The target was an exonuclease, or possibly one domain of it, from an unclassified member of the Caudoviricetes. Its binding site combined helices and loops, with charged side chains lying beside nonpolar ones.

Target sequence: MTDVFSTLLDPFSAQFLTYDLEFVDDGRTIDLVSAGFKSGDGRTLYVINREMDQKKILAHDWMRNNVWPHLPLKDLPEVRGELGQYPVKKCRCASAVEGKKYEWTCSCMNGKLDMDHPDVRPMGQIRRMVSDFIMACHPKGLTGEVNHRDDVKMWAWYGAYDHVRLAQCWGPMIDLPPHVPMLTHDLKSEAMRLGNPKMPAQKGKEHNALADAEGNHLKAKFLWGLATDNPYE

Starting sequence of the 74-residue minibinder: MNREEKIALGKQRAAELEARVGDGGEIVRYFNKVFGAVRTDEDLDRALRQIRLYFEDHPLQAQVNAIVDEVEAA

Co-folded model of the target and the binder:
Amino acid sequence: MTDVFSTLLDPFSAQFLTYDLEFVDDGRTIDLVSAGFKSGDGRTLYVINREMDQKKILAHDWMRNNVWPHLPLKDLPEVRGELGQYPVKKCRCASAVEGKKYEWTCSCMNGKLDMDHPDVRPMGQIRRMVSDFIMACHPKGLTGEVNHRDDVKMWAWYGAYDHVRLAQCWGPMIDLPPHVPMLTHDLKSEAMRLGNPKMPAQKGKEHNALADAEGNHLKAKFLWGLATDNPYE
Amino acid sequence: MNREEKIALGKQRAAELEARVGDGGEIVRYFNKVFGAVRTDEDLDRALRQIRLYFEDHPLQAQVNAIVDEVEAA
């Protein structure tokens, strides 16, 4: 009862992390778009999957309207304005010339993922960066030995799909590296256990994986305060 | 070679590669991490797959894969 497995929610511990993924789910596969991680000691990681299925994203109305515009885009249409943390420019089709109207489907507003952007990484590099982020949460850090995979406490909000897609970075679950936990704990489950309180508002932009991971950290701090009679907002 | 001898070979080759390239310990660190969990022949096969995955899209991928190939063939 006093071992590492009994300390699940301490959002200030270096062994604690929250994360969030953005993805396209077609009912069979979970196609990664981006990932955000926040450790209890303040480290962060944000990566965008260079190998994302751009066609599937753009064919999905909600993803095209709510997730795609927040990615680093280039090319058509021309200069990008700001939406989320990256510039986006309004489509010229929405400003159609008198007597010549373009279809509002607005494919010209989609642009293309900027494959050279520093946040956009090949999947192998993402796997390595995520592996190292998790390893650094272990008590002996990145360079030390792993005592037990569950020494790191992974948390997410409604995290079932996030966990499956994260684990799939390493193929079938049996091939999970020895430092990667087999379990993501769910902040929503903890909130329900504590009486389903009104959760603190996220301060970052919605549908950005890092901002959502930081929002999850805020939720964890709030729930931890309730559970320990330590009023931390 | 038996399992322990294959692990020793892999660690030796990783150390030799790291000495040549000076990668800051990344190669040796990861080999030691996954080999440290090996208890069975199936665990060794798994560790070798994990090494290939970790070094996917890595500048040293070809050199690391050559080490893994050698260990598998031993």

All structures and binding effects here were model predictions, and experiments might show something different.

At the start, the binder's second helix lay against the target's Met135 and the loop from Leu142 to Val146. Its third helix reached from target Asp175 across to Arg127, Arg128 and Asp132, and the following loop sat by target Gly124. Each mutant was made from, and compared with, the best design so far, called the parent sequence.

The first mutant modeled was V34I/R39K, and it appeared to enhance predicted binding. In the binder's second helix, Val34 had only grazed target Pro178, whereas isoleucine, one carbon larger, rested against its ring. Binder Lys33 also gained a hydrogen bond to the backbone of target Leu142. Loop position 39 made no lasting contact with either side chain, so better packing was the more plausible cause, though neither mutation was tested alone. Both were carried forward.

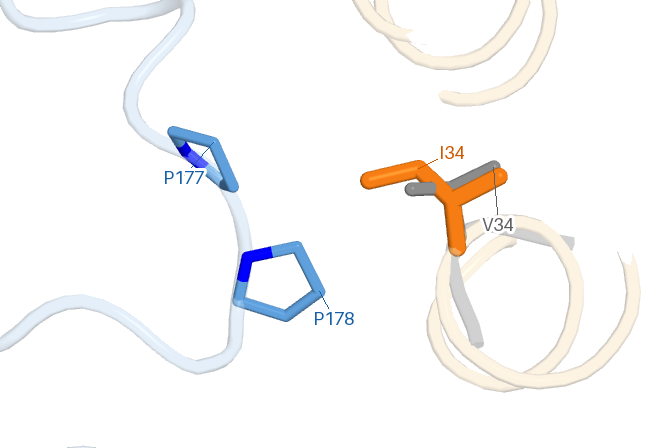
V34I beside target Pro177 and Pro178, with the old side chain in gray, the new one in orange and target residues in blue. Each close-up shows one of several predicted models, with close polar atoms joined by dashes; the description keeps to bonds found in a majority of the models.

With R49H/Y54L, the binder was expected to bind far less tightly. In its third helix, Arg49 had formed a salt bridge with target Asp175, while Tyr54 had lain against target Arg128, Ser131 and Asp132 and hydrogen-bonded to Asp132. Histidine is shorter than arginine and mostly neutral, and leucine lacks tyrosine's ring and hydroxyl, so either loss could have mattered. The mutant could not be placed reliably on the target and was dropped.

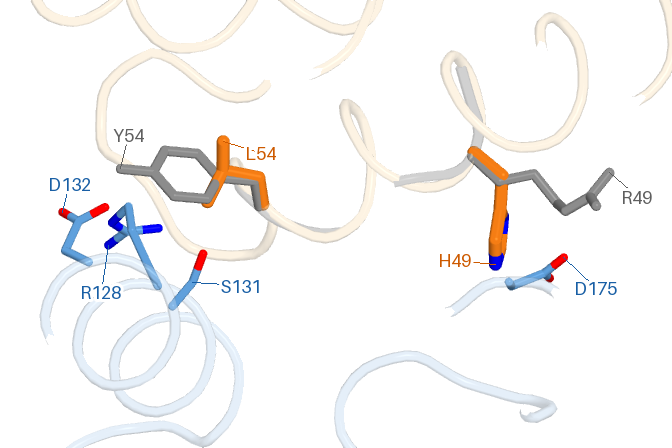
R49H/Y54L laid onto the parent's pose, with target Arg128, Ser131, Asp132 and Asp175.

K33V/A73N was expected to strengthen the complex. Binder Lys33 had touched target Met135 and Val146 and hydrogen-bonded to the backbone of Leu142 and Gly144. Valine gave up those bonds and nestled against target Met135, Gly144 and His179, while binder Tyr30 lost contact with Met135. A compact nonpolar group may have suited this patch, although a contribution from position 73, off the interface in the fourth helix, could not be excluded. Both mutations joined the parent sequence.

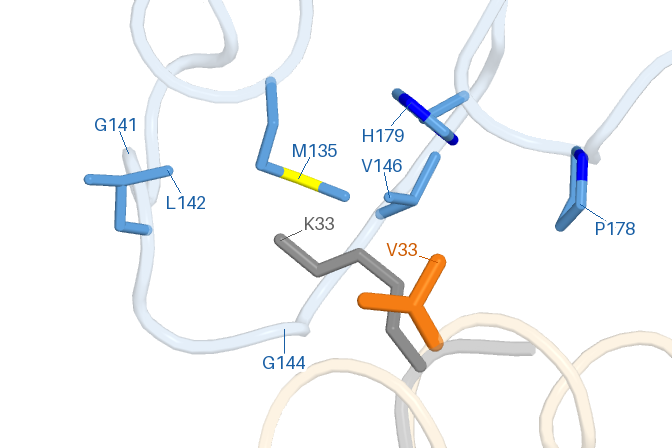
K33V among target Met135, Leu142, Gly144, Val146 and His179.

R46E was likely a large setback, according to the prediction. Arg46, in the binder's third helix, had leaned on target Ile174 and Asp175. Glutamate would bring a negative charge toward that aspartate, so repulsion was a reasonable inference, though no trustworthy complex emerged to confirm it. Arginine stayed.

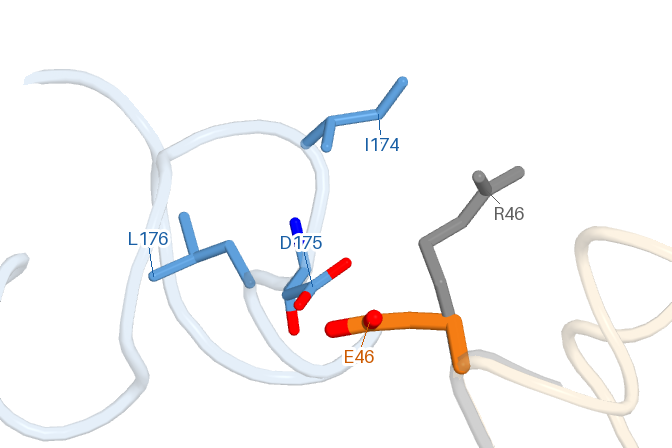
R46E laid onto the parent's pose, with target Ile174, Asp175 and Leu176.

Modeled next was R49E, which appeared to impair predicted binding severely. The binder's placement became uncertain, and the mutation was discarded. Reversing the charge of binder Arg49 presumably turned its salt bridge with target Asp175 into a repulsion. Positions 46 and 49, about one helical turn apart, thus seemed to answer to the same acidic partner.

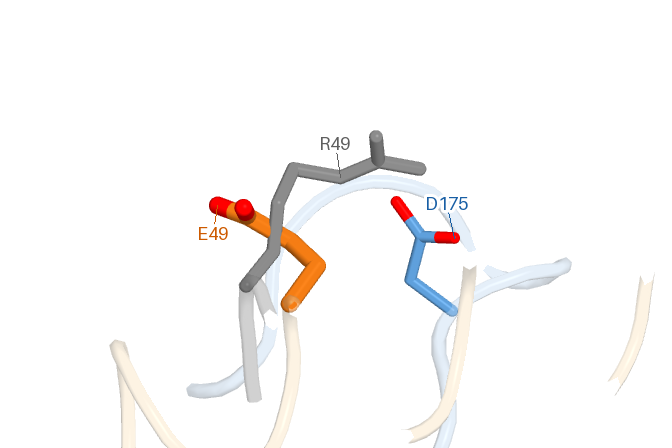
R49E beside target Asp175.

With R46E/E56K, the binder was expected to bind much less tightly. Binder Glu46 lost hold of target Ile174 and Asp175. In the loop after the third helix, Lys56 kept backbone hydrogen bonding but lacked glutamate's salt bridge to target Arg127 and its contact with Gly124. The binder shifted, gaining some contacts along its third helix and losing others at Arg29 and Ala37. Although the two reversals preserved net charge, each probably mismatched its local partner. Neither was kept.

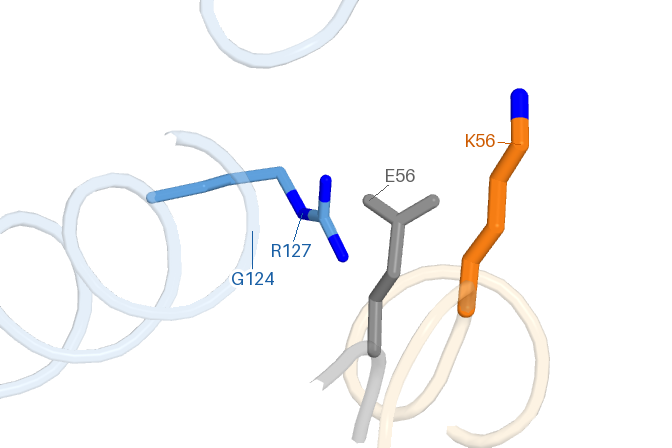
E56K with target Gly124 and Arg127.

L53I was expected to weaken the complex. Leu53, in the binder's third helix, had touched both Arg127 and Trp170 of the target, but isoleucine reached only Trp170. The neighboring binder loop also lost contacts with target Pro122 and Gly124. These side chains are the same size, so isoleucine's branching nearer the backbone probably spoiled the fit. Leucine remained.

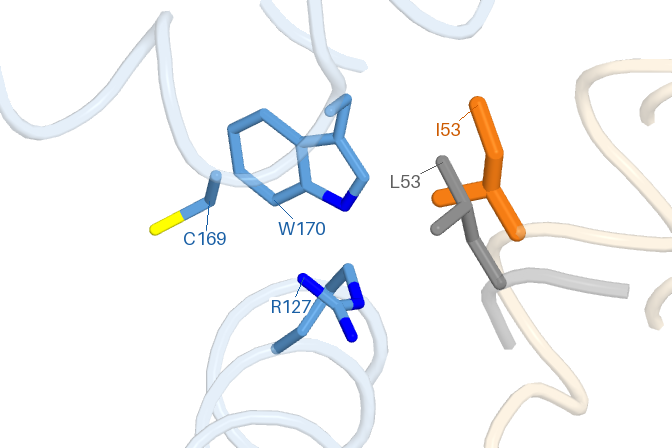
L53I with target Arg127, Cys169 and Trp170.

E26L was likely a wash in predicted binding. Glu26, in the binder's second helix, had sat near the like charge of target Asp132. Leucine removed that pairing but found no stable contact of its own, and binder Asp57 let go of target Pro122 and Gly124. Any relief from repulsion may have been small or offset, and the parent sequence stood.

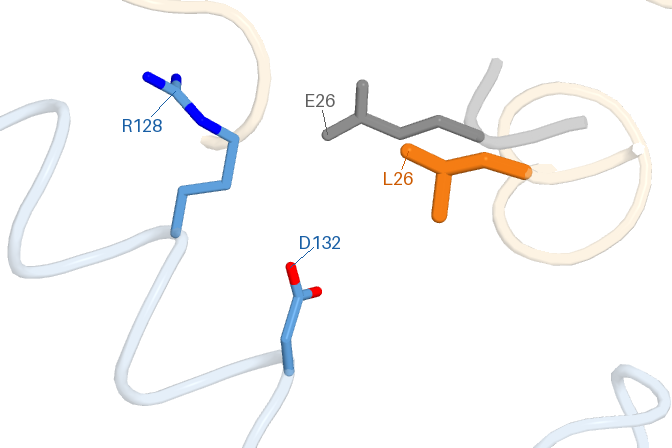
E26L near target Arg128 and Asp132.

When R29Y/I34F was modeled, it appeared to leave binding essentially unaffected. Binder Arg29, in the second helix, had rested on target Leu142 and Thr143; tyrosine met Met135, Thr143 and Gly144 and hydrogen-bonded to the backbone of Gly141. Binder Phe34 pressed against target Pro177 and Pro178, which isoleucine only brushed in this parent. Nearby contacts were both gained and lost. The fuller packing brought no clear advantage, and the pair was set aside.

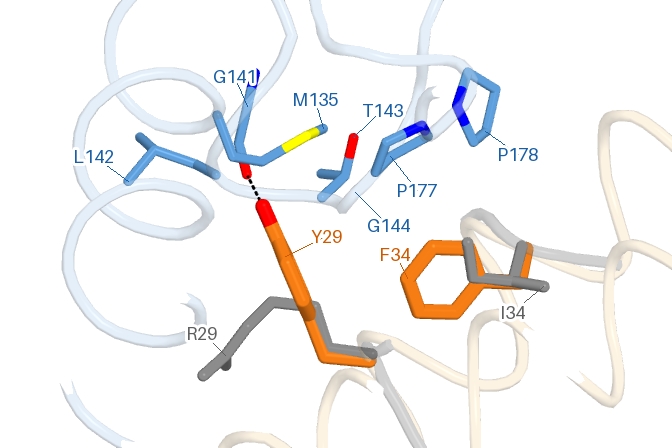
R29Y/I34F with target Met135, Gly141 through Gly144, Pro177 and Pro178.

With R29Y/E56R, the binder was expected to bind far less tightly. No dependable arrangement on the target was found, and the mutant was dropped. Since Tyr29 had been tolerated alongside I34F, suspicion fell on binder position 56, where arginine replaced the salt-bridge partner of target Arg127 with another positive charge.

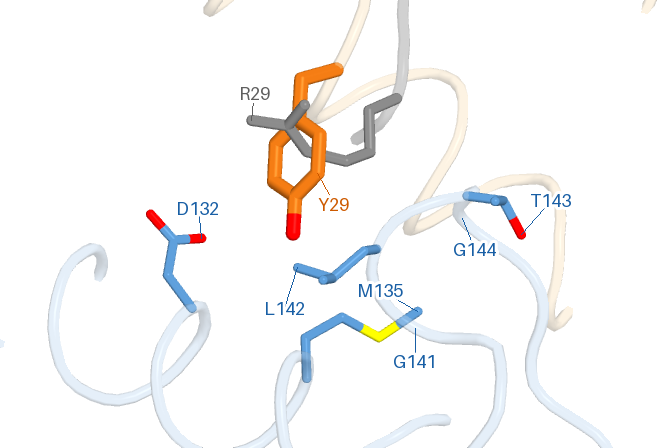
R29Y near target Asp132, Met135 and Gly141 through Gly144.

V33R/F55L was expected to weaken the complex. Binder Arg33 kept contact with target Met135 and added a salt bridge to Asp132 and a hydrogen bond to the Leu142 backbone, but lost valine's contacts with Gly144 and His179. Binder Arg29 also left target Leu142. Position 55, in the third helix, only skimmed target Arg128 before and after. Either a poorer fit at 33 or altered packing within the binder at 55 could have been responsible, and neither mutation was retained.

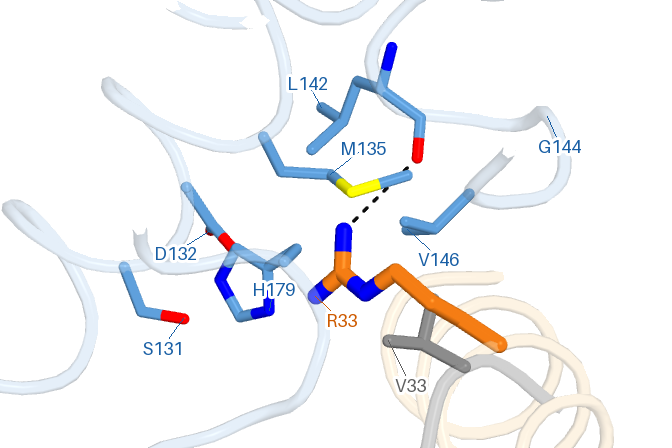
V33R among target Asp132, Met135, Leu142, Gly144 and His179.

K6R was likely an improvement, as computed. Neither lysine nor arginine at this position in the binder's first helix held a contact with the target, so the interface did not explain the gain. The mutation, which preserved the positive charge, entered the parent sequence.

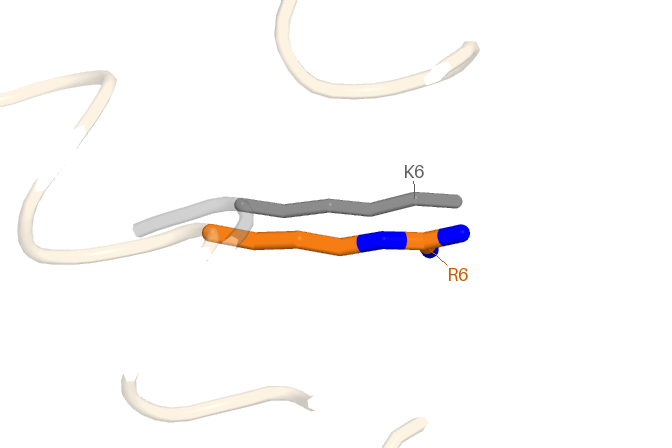
K6R, with no target residue close enough to be drawn.

The next mutation modeled, E56Q, appeared to leave predicted binding about the same. Binder Gln56 replaced the salt bridge to target Arg127 with a hydrogen bond and kept the backbone bond to Arg128, although neighboring binder Asp57 lost contacts. A neutral polar partner therefore seemed sufficient for Arg127, in contrast with the positive residues tried here in double mutants. Glutamate stayed.

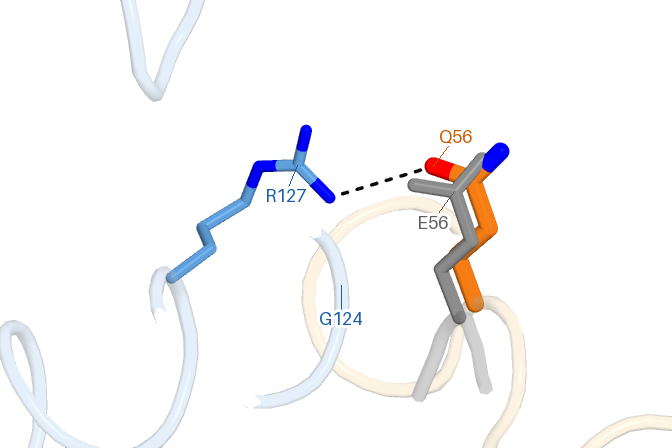
E56Q with target Gly124 and Arg127.

With G10A, the binder was expected to bind more tightly. This first-helix position had no persistent target contact before or after. Alanine favors helices more than flexible glycine does, so it may have steadied the binder's fold, though the contacts offered no evidence for that. It was carried forward.

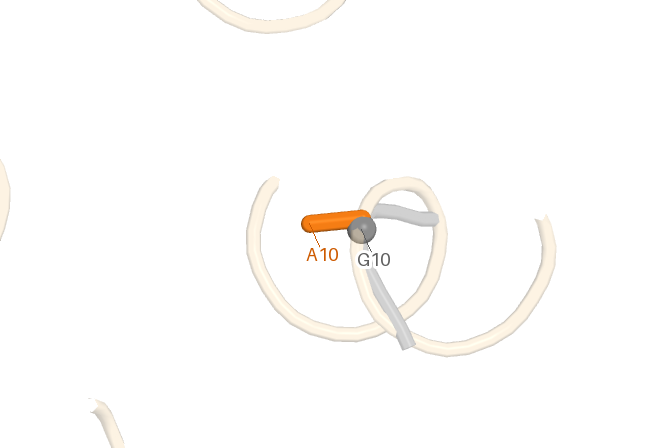
G10A, with no target residue near enough to show.

H58S was expected to leave the strength of the complex unchanged. His58, in the binder loop after the third helix, had lain against target Arg128, which the smaller serine scarcely reached. Binder Leu53 gained a backbone hydrogen bond to target Arg127. The histidine contact seemed dispensable or compensated, and the parent sequence remained as it was.

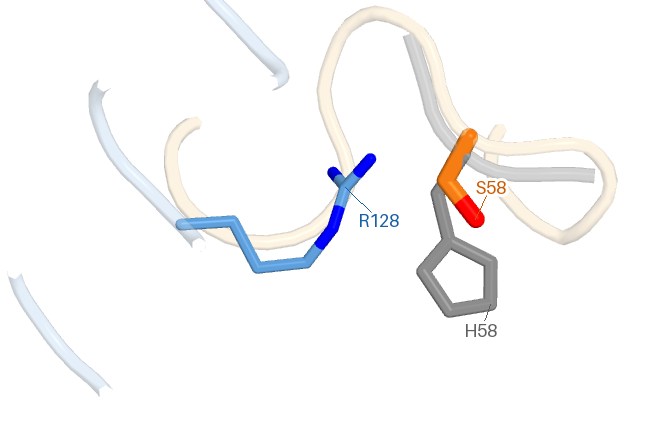
H58S beside target Arg128.

N2T/H58S was likely a wash, by the prediction. Binder Ser58 again only brushed target Arg128, and position 2, in the binder's opening loop, stayed off the interface. Binder Glu26 no longer sat close to target Asp132, and binder Asn32 lost contact with target Gly144, changes that may have been minor or balanced. Neither mutation was adopted.

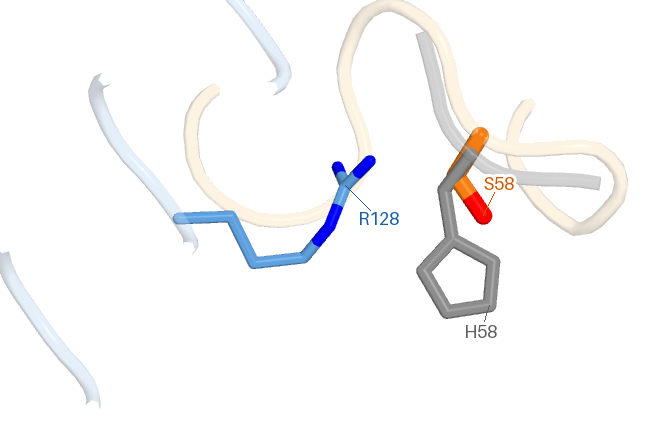
H58S from the double mutant, with target Arg128.

Modeling of R29L/H58E suggested that it greatly impaired binding. Binder Arg29 had by now been resting on target Met135, Leu142 and Gly144, and leucine exchanged Met135 for Thr143. Binder Tyr30, Asn32 and Val33 lost contacts with target Met135, Gly144 and Val146, respectively. Binder Glu58 did gain a salt bridge to target Arg128, but loosening along the second helix may have outweighed it. Neither mutation was tested alone, and both were discarded.

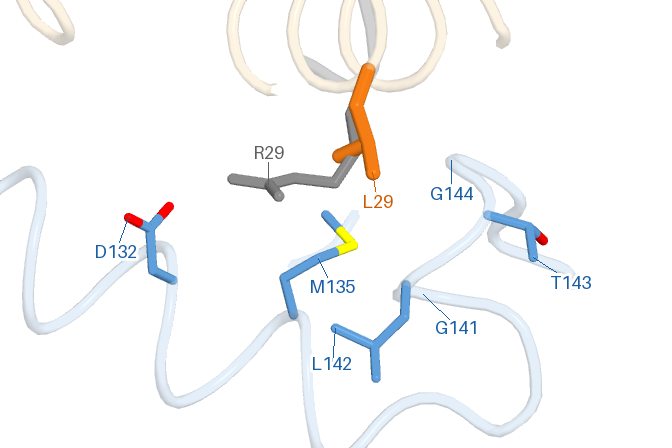
R29L near target Asp132, Met135 and Gly141 through Gly144.

With V21T, the binder was expected to bind about as tightly as before. Threonine resembles valine in shape, and neither engaged the target from this first-helix position, which probably explained the tolerance. Binder Glu56 lost its contact with target Gly124, and the mutation was not kept.

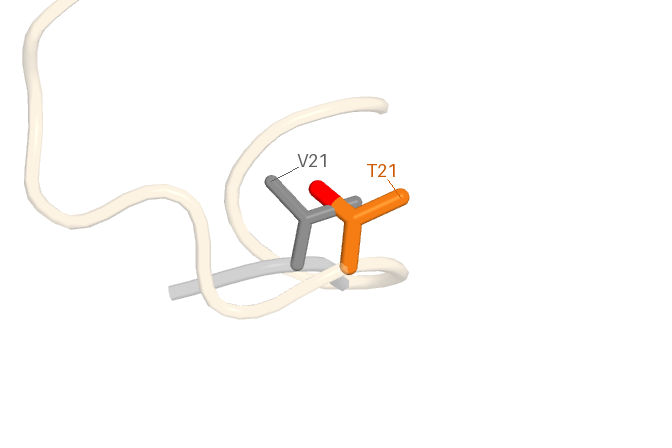
V21T, with no target residue within drawing range.

The best design overall was therefore the parent sequence established by G10A. It carried K6R/G10A/K33V/V34I/R39K/A73N, had a confidently modeled interface, and was predicted to be far better than the start.

Final sequence: MNREERIALAKQRAAELEARVGDGGEIVRYFNVIFGAVKTDEDLDRALRQIRLYFEDHPLQAQVNAIVDEVENA

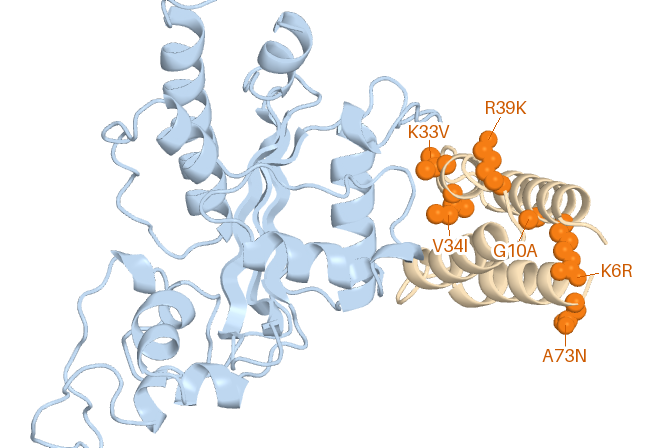
The whole final complex, with the target in pale blue, the binder in pale orange and side chains that differ from the start as orange spheres.

Taken together, the predictions favored local charge matching: binder Arg46 and Arg49 facing target Asp175, and glutamate or glutamine at binder position 56 facing target Arg127. Between these, the favored designs kept binder Leu53 against target Arg127 and Trp170, and binder Tyr54 against target Arg128, Ser131 and Asp132, although the tyrosine was never changed alone.

Along the binder's second helix, they favored nonpolar packing, with Val33 by target Met135 and His179 and Ile34 on target Pro177 and Pro178, though each arrived with a second mutation. Binder Arg29 covered the target loop around Leu142, and aromatic residues at 29 and 34 were tolerated together. Binder positions 26 and 58 accepted leucine and serine, respectively, while Arg6 and Ala10 helped from outside the interface.

The changes to avoid, on these predictions, were acidic residues at binder positions 46 and 49 and isoleucine at 53. Double mutants also cast doubt on positive charge at 56, arginine at 33 and leucine at 29, and suggested that a new salt bridge was no assurance of improvement when existing packing was lost.